The target is a polyketide cyclase / dehydrase and lipid transport protein, or possibly one domain of it.

Target sequence: MIAQRIHPPRSDDAKTSDNRLAVETTVAYLALPAPTLVARPDAVHVIVADSDDLGRWLYHLGGEVHRGPHTDDAALWTLRTETPVRGDGSKVAVRVHATVVDGDAVLVDVRRAVANV

Starting nanobody, numbered sequentially like the target: QVQLVESGGGLVQAGGSLRLSCTASGYDSSLIIVAWYRQAPGKERELVAAIYALGSTDYADSVKGRFTISRDNTKNTVSLQMDSLKPEDTAVYYCNANVMNDGTVRASRFWGQGTQVTVSS

In silico complex, binder last:
Amino acid sequence: MIAQRIHPPRSDDAKTSDNRLAVETTVAYLALPAPTLVARPDAVHVIVADSDDLGRWLYHLGGEVHRGPHTDDAALWTLRTETPVRGDGSKVAVRVHATVVDGDAVLVDVRRAVANV
Amino acid sequence: QVQLVESGGGLVQAGGSLRLSCTASGYDSSLIIVAWYRQAPGKERELVAAIYALGSTDYADSVKGRFTISRDNTKNTVSLQMDSLKPEDTAVYYCNANVMNDGTVRASRFWGQGTQVTVSS
């Protein structure tokens, strides 16, 4: 029986440190808001102050915004994006999170549906 | 289904002004970003100005101090005031919106059809 490695090698700590550096470099280069940064081996999480800051990440890096569970007039919105391609051809996954309170901004439909009976 | 309609393009002399408008309809949704892009012949589409949900704005360096993006909530309209126009501002201008529709978990992106701006010397 070939024994499997029980603990990940130091590469998880090295990967986390590499991921943090890549995202910090991107933040500095693009002047992005990143008040809280939590690096993990699989992604870097960025907690931003509001939906405008999340929009800045979306503007610079693209990606897809997802709305999480709604609780007490708010929901956590998450942008799923990634760093630009680095010199070695790699990218780092980024998750940008903002709490969005109901009614922050709504584009109103000026063409109403016909009312039902 | 969201529809974006641009207006206000046209021909203007260098140093002149134009005001573009982008009016949104057909949805009940939360705004993330509304932006103006432009594309000149033979060039890639480039960001010009953006306005975010809470009213923050960003501008391309080439238009800072000359262009102003604003939102009129009473008309569901985002406008781009373009002053001190130069021949290099000649392009098709596109409105783009990123919104979170009610009843979905994923934001959607919409584009207008574009409006021509031509600045003559």
């Amino acid at each position: 029986m070939i024994a499997q490695r029980i603990h990940p090698p130091r590469s998880d700590d090295a990967k986390t440190s590499d991921n943090r550096l890549a995202v910090e470099t991107t933040v500095a280069y693009l002047a992005l808001p990143a008040p809280t940064l939590v690096a993990r081996p699989d992604a870097v999480h960025v907690i931003v102050a509001d939906s405008d800051d999340l929009g800045r990440w979306l503007y610079h890096l693209g990606g897809e915004v997802h709305r999480g569970p709604h609780t007490d007039d708010a929901a956590l919105w998450t942008l799923r994006t990634e760093t630009p391609v680095r010199g070695d051809g790699s990218k780092v996954a980024v998750r940008v999170h903002a709490t969005v309170v109901d009614g922050d901004a709504v584009l109103v439909d000026v063409r109403r549906a016909v009312a039902n009976v | 289904q969201v529809q974006l309609v641009e207006s206000g393009g046209g021909l203007v002399q260098a140093g002149g002004s134009l005001r573009l408008s982008c009016t949104a309809s057909g949805y009940d949704s939360s705004l993330i970003i509304v932006a103006w892009y432009r594309q000149a012949p033979g060039k890639e589409r480039e960001l010009v100005a953006a306005i975010y949900a809470l009213g923050s704005t960003d501008y391309a360096d080439s238009v800072k101090g000359r262009f102003t993006i604003s939102r009129d909530n009473t008309k569901n309209t985002v406008s781009l005031q373009m002053d001190s126009l130069k021949p290099e501002d000649t392009a098709v201008y596109y409105c783009n919106a990123n919104v979170m529709n009610d009843g979905t978990v994923r934001a959607s992106r919409f584009w207008g059809q574009g409006t021509q701006v031509t600045v003559s010397s």

All structures and binding changes described here come from computation, and none has been measured in the lab.

## Variant 1: L54Y

Swap in L54Y and the binder is predicted to bind much like the reference, the best design so far, which here is the starting nanobody. In CDR2, L54 lies against the target's acidic D50, D52 and D104. Tyrosine keeps those contacts and the backbone hydrogen bond to D52, and adds a hydrogen bond to D104. A donor suits this patch but brings no net gain, so the edit is dropped.

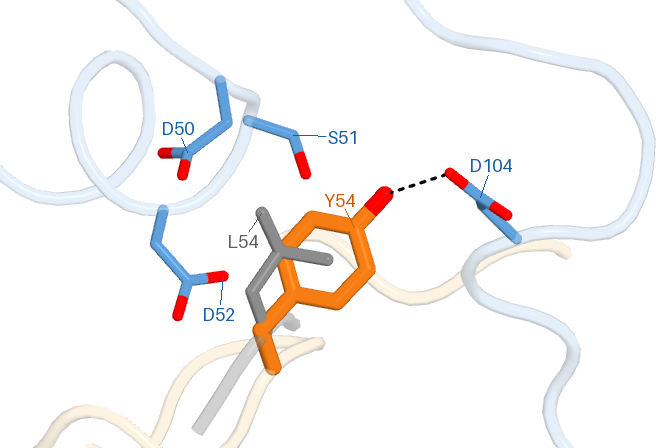
L54Y beside target D50, D52 and D104, with the old side chain in gray, the new one in orange and target residues in blue. In every panel, a dashed line is a polar contact in that particular model; the description keeps to bonds found in a majority of the models.

## Variant 2: S29M

Following S29M, the modelled complex is less stable. S29 in CDR1 only grazes the target's A105–L107 loop, and methionine finds no lasting contact. The binder shifts, losing its CDR3 hydrogen bonds to target R67 and the contact of framework N76 with target V108. A long side chain may be hard to accommodate in the original pose.

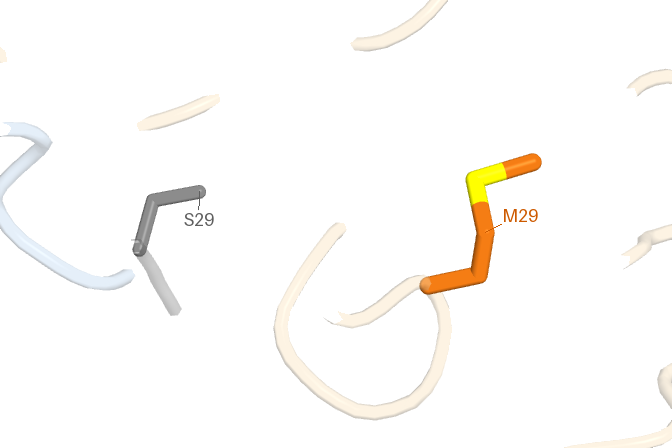
S29M, with the old binder laid onto the new pose and no target residue close enough to draw.

## Variant 3: S30L

When S30L goes into the binder, predicted affinity holds. S30 in CDR1 rests against target W77, and leucine keeps that contact while also reaching target A105. There is apparently room for a larger, nonpolar group, but no reward for this one, and serine stays.

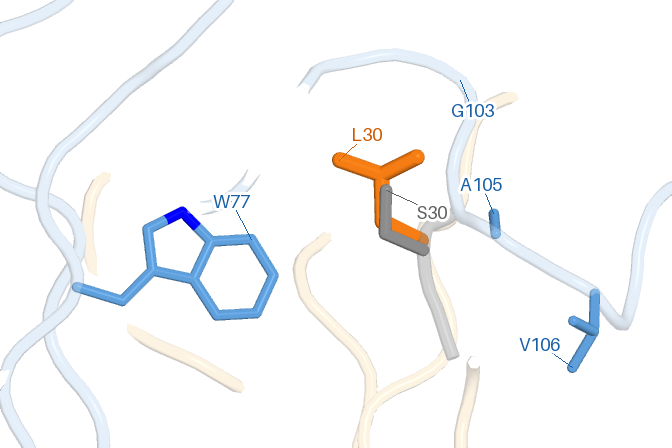
S30L with target W77, A105 and V106.

## Variant 4: L54I/G103W

If we introduce L54I/G103W, we see looser predicted binding. Isoleucine keeps the contacts with target D50 and D52 but no longer reaches D104. At CDR3 position 103, tryptophan merely brushes target R67, as glycine did, and nearby binder R106 loses contact with target H66. The cost could come from either edit, and both are dropped.

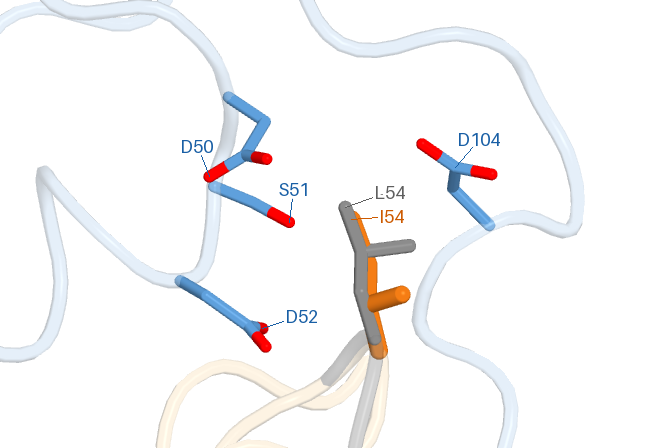
L54I with target D50, D52 and D104.

## Variant 5: M100Y

The binder bearing M100Y underperforms the reference in the prediction. M100 in CDR3 nestles among the target's strand residues V65, H66, R67 and W77. Tyrosine trades all that packing for a hydrogen bond to R67, and the pose moves. A rigid ring probably cannot follow this surface as flexible methionine does.

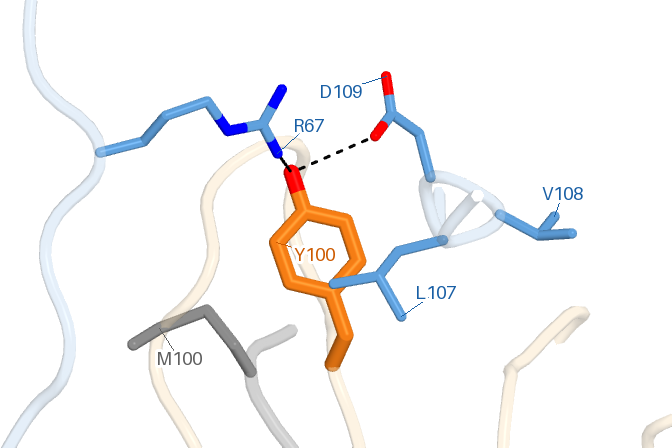
M100Y with target R67 and L107–D109, the old binder laid onto the new pose.

## Variant 6: Y52K

Swap in Y52K and the binder ends up far weaker in the model. Y52 in CDR2 covers D52, G55 and R56 on the target's helix. With lysine, no reliable bound arrangement emerges, so its contacts cannot be read. Plausibly it lacks the broad face needed to cover a glycine, and brings positive charge close to target R56.

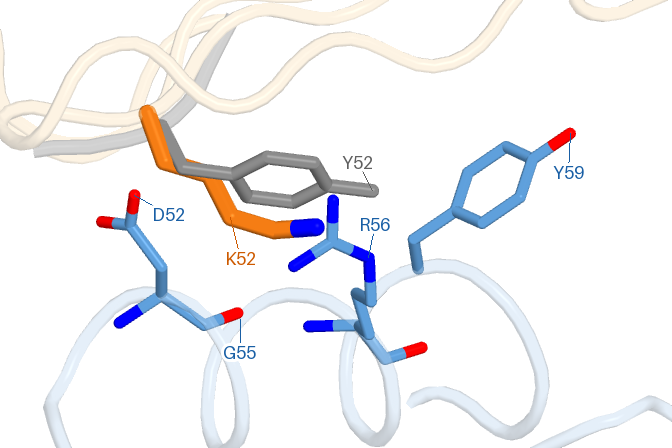
Y52K with target D52, G55, R56 and Y59, the variant laid onto the earlier design's pose.

## Variant 7: M100S

Following M100S, the complex is predicted to be less stable. Serine keeps none of methionine's contacts with the target strands. The binder repositions, with I32 leaving target V65 and N98 leaving target L58. Taken with M100Y, this suggests that position 100 needs both nonpolar reach and flexibility.

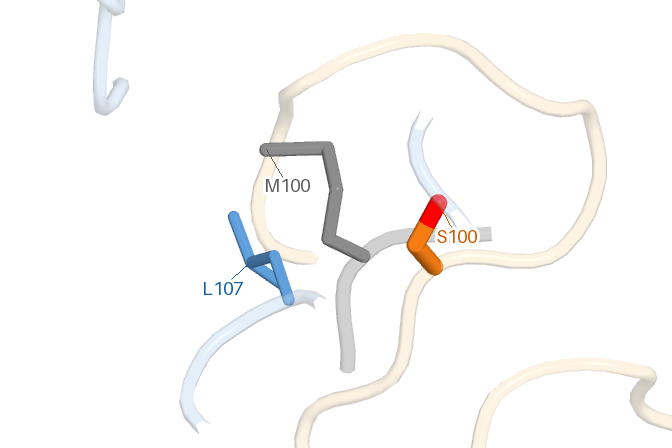
M100S with target L107, the old binder laid onto the new pose.

## Variant 8: I33V

With I33V in the binder, computed affinity holds. I33 in CDR1 touches target Y59, whereas the shorter valine touches target L58, and binder A35 picks up Y59. Nonpolar contact with the helix seems to be redistributed without improving, so isoleucine stays.

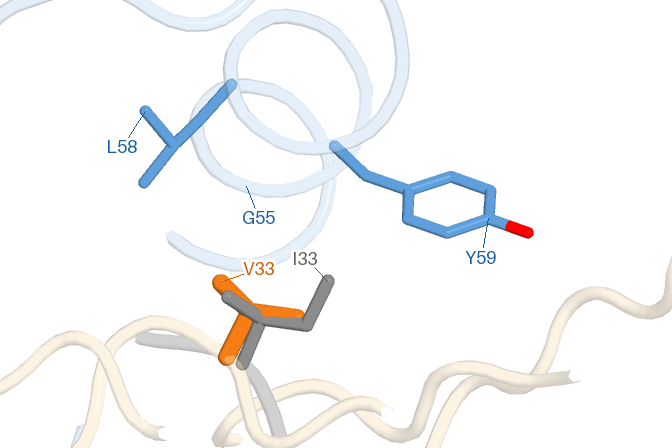
I33V with target G55, L58 and Y59.

## Variant 9: Y52K/R106V

If we introduce Y52K/R106V, we see much looser predicted binding, with no trustworthy placement on the target. Besides removing the ring at 52, this variant removes the CDR3 arginine that forms a salt bridge with target E64 and leans on H66. Y52K alone already causes a large loss, so little can be learned about R106V.

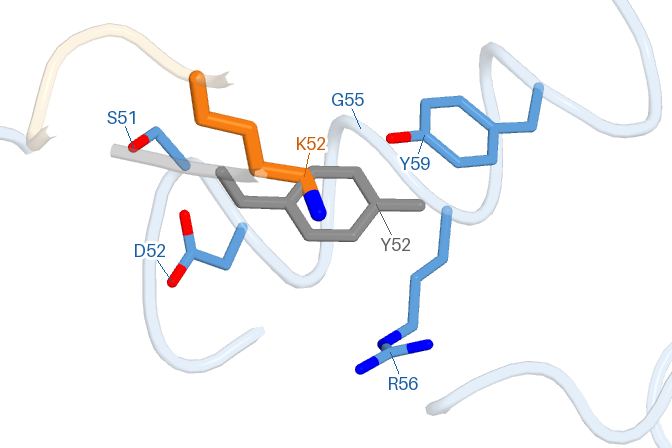
Y52K with target D52, G55, R56 and Y59.

## Variant 10: S30T/Y52F

The binder bearing S30T/Y52F is predicted to perform like the reference. Threonine keeps serine's contact with target W77. Phenylalanine covers the same helix residues as tyrosine and also meets target Y59, while binder I33 gains target G55. The tyrosine hydroxyl looks dispensable, but the pair offers no advantage and is not retained.

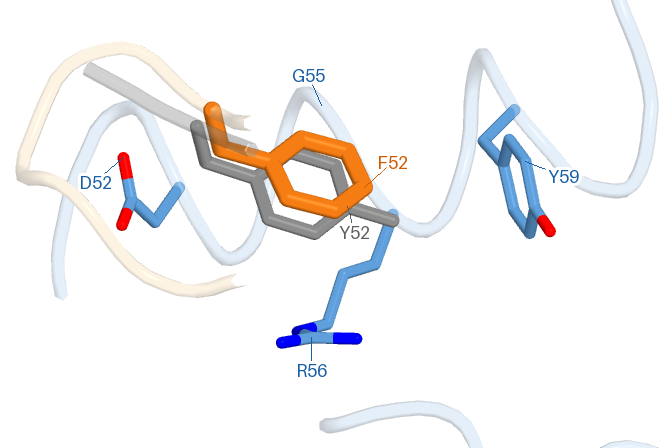
Y52F with target D52, G55, R56 and Y59.

## Variant 11: Y27F/R106Q

Swap in Y27F/R106Q and modelled binding stays about level. Y27 in CDR1 rests on target L107, which phenylalanine only skims. Glutamine at 106 replaces the salt bridge to target E64 with a hydrogen bond and stays against H66. The charge at 106 thus appears unnecessary, at least in this pairing. The reference is unchanged.

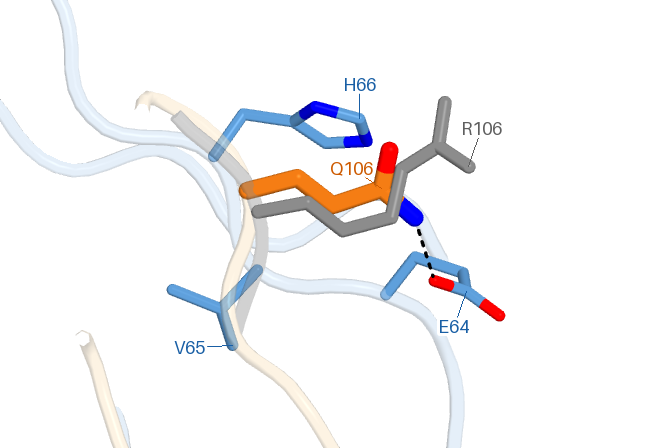
R106Q with target E64, V65 and H66.

## Variant 12: Y52S/S56D

Following Y52S/S56D, the predicted complex is far less stable, and the model cannot settle on a binding mode. Serine at 52 removes the ring from the target helix. In CDR2, S56 normally hydrogen-bonds to target D52, so aspartate would set one acid against another. Either edit could be responsible.

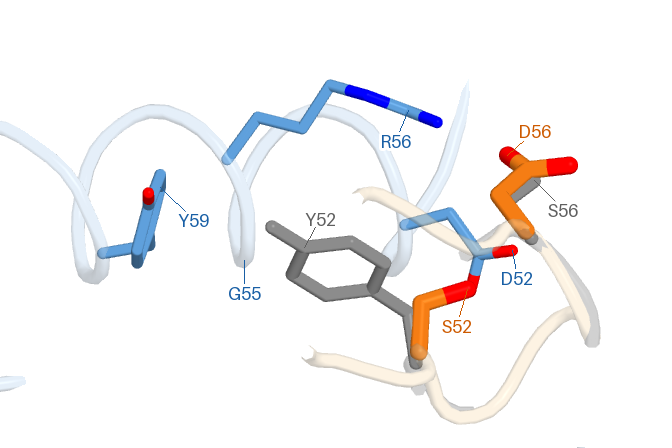
Y52S/S56D with target D52, G55, R56 and Y59, the variant laid onto the earlier design's pose.

## Variant 13: Y52L/S56R

When Y52L/S56R goes into the binder, predicted affinity falls. Leucine still covers the helix and reaches target Y59. The new arginine forms a salt bridge with target D53, but gives up serine's hydrogen bonds to target D52 and sits near the target's own R56. The pose shifts and CDR3 loses contacts. Charge repulsion may contribute, though the two edits cannot be separated.

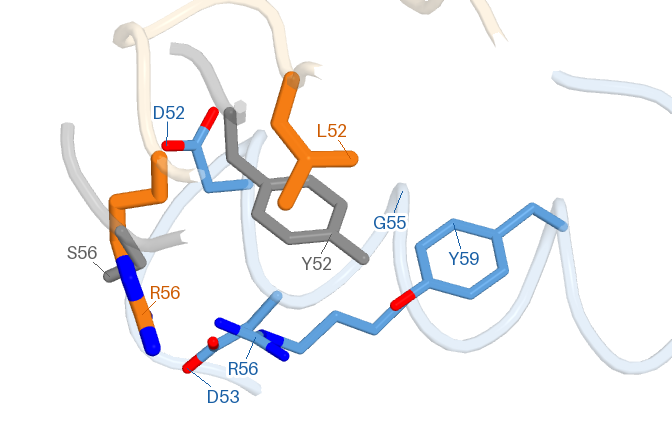
Y52L/S56R with target D52, D53, G55, R56 and Y59.

## Variant 14: T57S

If we introduce T57S, we see steady predicted binding. Both residues make only glancing contact with target R56 from CDR2, so the lost methyl group probably does little at the interface. Threonine stays.

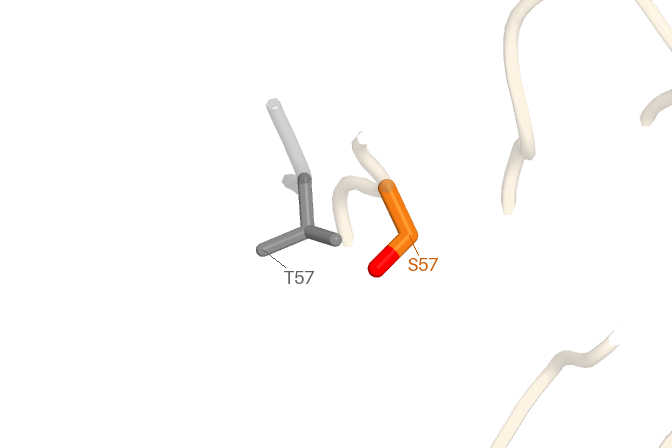
T57S, with no target residue close enough to draw.

## Variant 15: Y52F/V105G

The binder bearing Y52F/V105G outperforms the reference in the prediction. F52 again adds target Y59 to its helix contacts. In CDR3, glycine keeps valine's backbone hydrogen bond to target R67, which needs no side chain. Binder D102 replaces N101 in bonding to R67, and binder T57 gains a backbone hydrogen bond to target R56 as binder D58 loses its salt bridge there.

Y52F gave no gain alongside S30T, so added loop flexibility from glycine may matter, but V105G is never tested alone. Both edits enter the new reference.

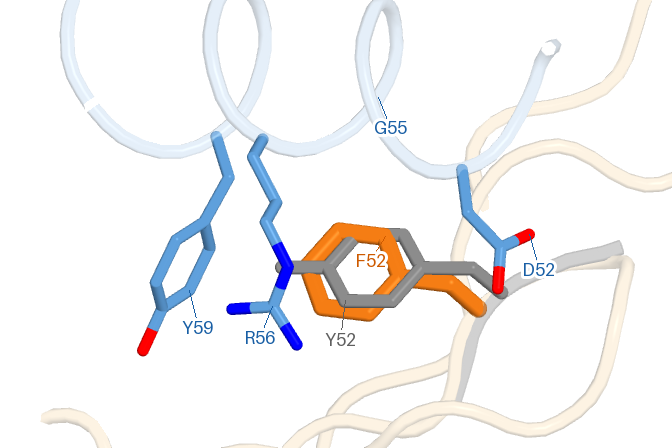
Y52F with target D52, G55, R56 and Y59.

## Variant 16: L54H

Swap in L54H and the binder ends up a weaker predicted binder than the new reference. Histidine gains a hydrogen bond to target D104 and stays against D52, but loses leucine's contact with D50. Binder D58 even recovers its salt bridge to target R56. These contacts do not readily explain the decline, and leucine stays.

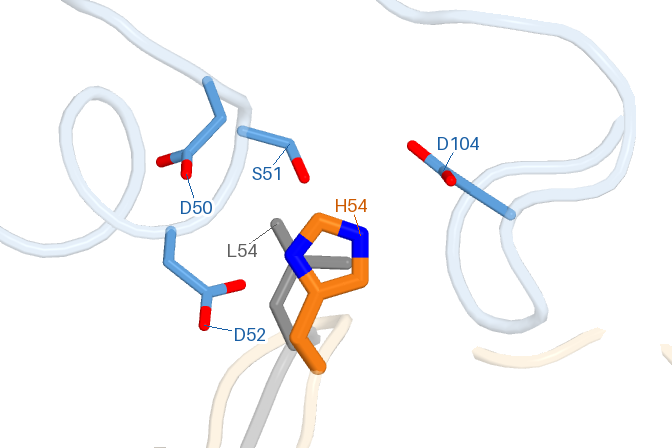
L54H with target D50, D52 and D104.

## Variant 17: I33F

Following I33F, the modelled complex is more stable. Isoleucine in the reference and phenylalanine here touch the same target residues: G55, L58 and Y59. The larger ring probably fills the space over the glycine more completely, which fits the lack of gain from the smaller valine. This single edit is carried forward.

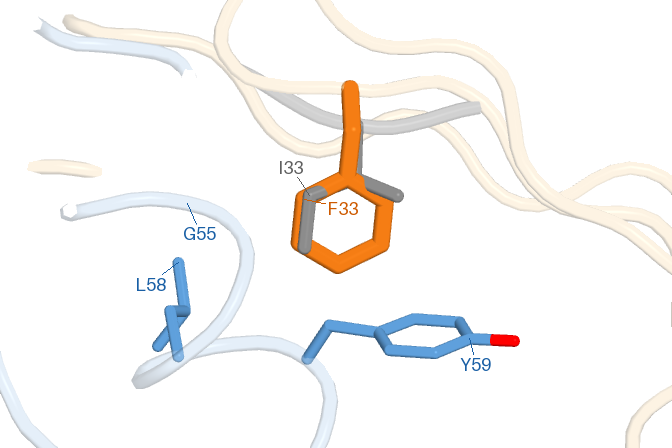
I33F with target G55, L58 and Y59.

## Variant 18: S30T/L54H

With S30T/L54H added to the binder, predicted affinity rises. Threonine keeps target W77 and also reaches A105. Histidine gives up leucine's contact with target D50, but its side chain hydrogen-bonds to both D52 and D104. Binder S56 loses its backbone bond to target D52, and binder R106 its hydrogen bond to target H66.

L54H alone was unfavorable before F33 arrived, so its value may depend on F33 or T30, or threonine may supply the gain. Both edits are kept.

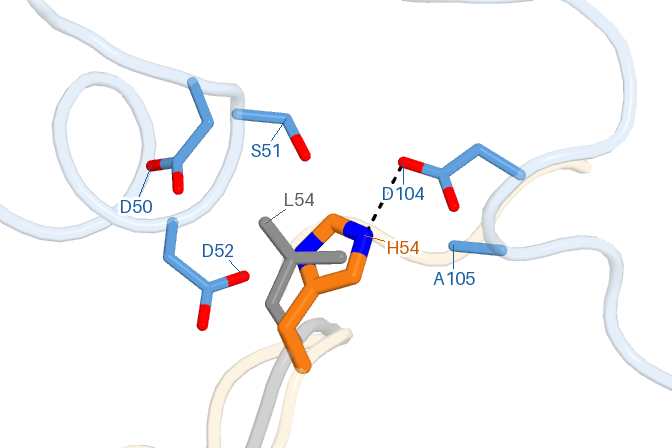
L54H with target D50, D52, D104 and A105.

## What the predictions favor

The best design carries S30T/I33F/Y52F/L54H/V105G. It is predicted to bind far better than the starting nanobody, with a confidently modelled interface.

Final sequence: QVQLVESGGGLVQAGGSLRLSCTASGYDSTLIFVAWYRQAPGKERELVAAIFAHGSTDYADSVKGRFTISRDNTKNTVSLQMDSLKPEDTAVYYCNANVMNDGTGRASRFWGQGTQVTVSS

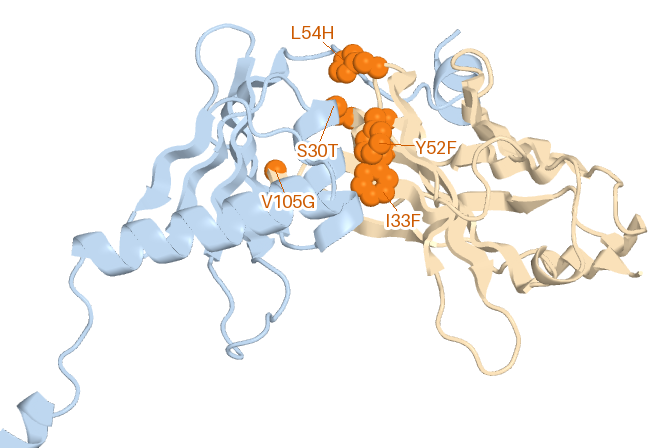
The whole final complex, with the target in pale blue, the binder in pale orange and side chains that differ from the start as orange spheres.

The predictions favor broad nonpolar cover over the target's G55, L58 and Y59, supplied by aromatic rings at binder positions 33 and 52. I33F is the only gain traced to a single edit, and every variant with lysine or serine at 52 suffers a large predicted loss.

Around target D52, they favor preserving the CDR2 backbone hydrogen bonds and a small neutral donor at binder 56, where both charged replacements fared poorly, though each came with an edit at 52. Histidine at 54 can link target D52 and D104, but it helps only in context, if at all. An extra hydrogen bond does not guarantee better predicted binding.

Along the target's V65, R67 and W77, they favor flexible, nonpolar methionine at binder 100 over tyrosine or serine, with backbone pairing from positions 105 and 107. Position 30 accepts serine, threonine or leucine against target W77. Position 29 is best kept small: its backbone pairs with target L107 in the final design, and methionine there displaces the binder in the model.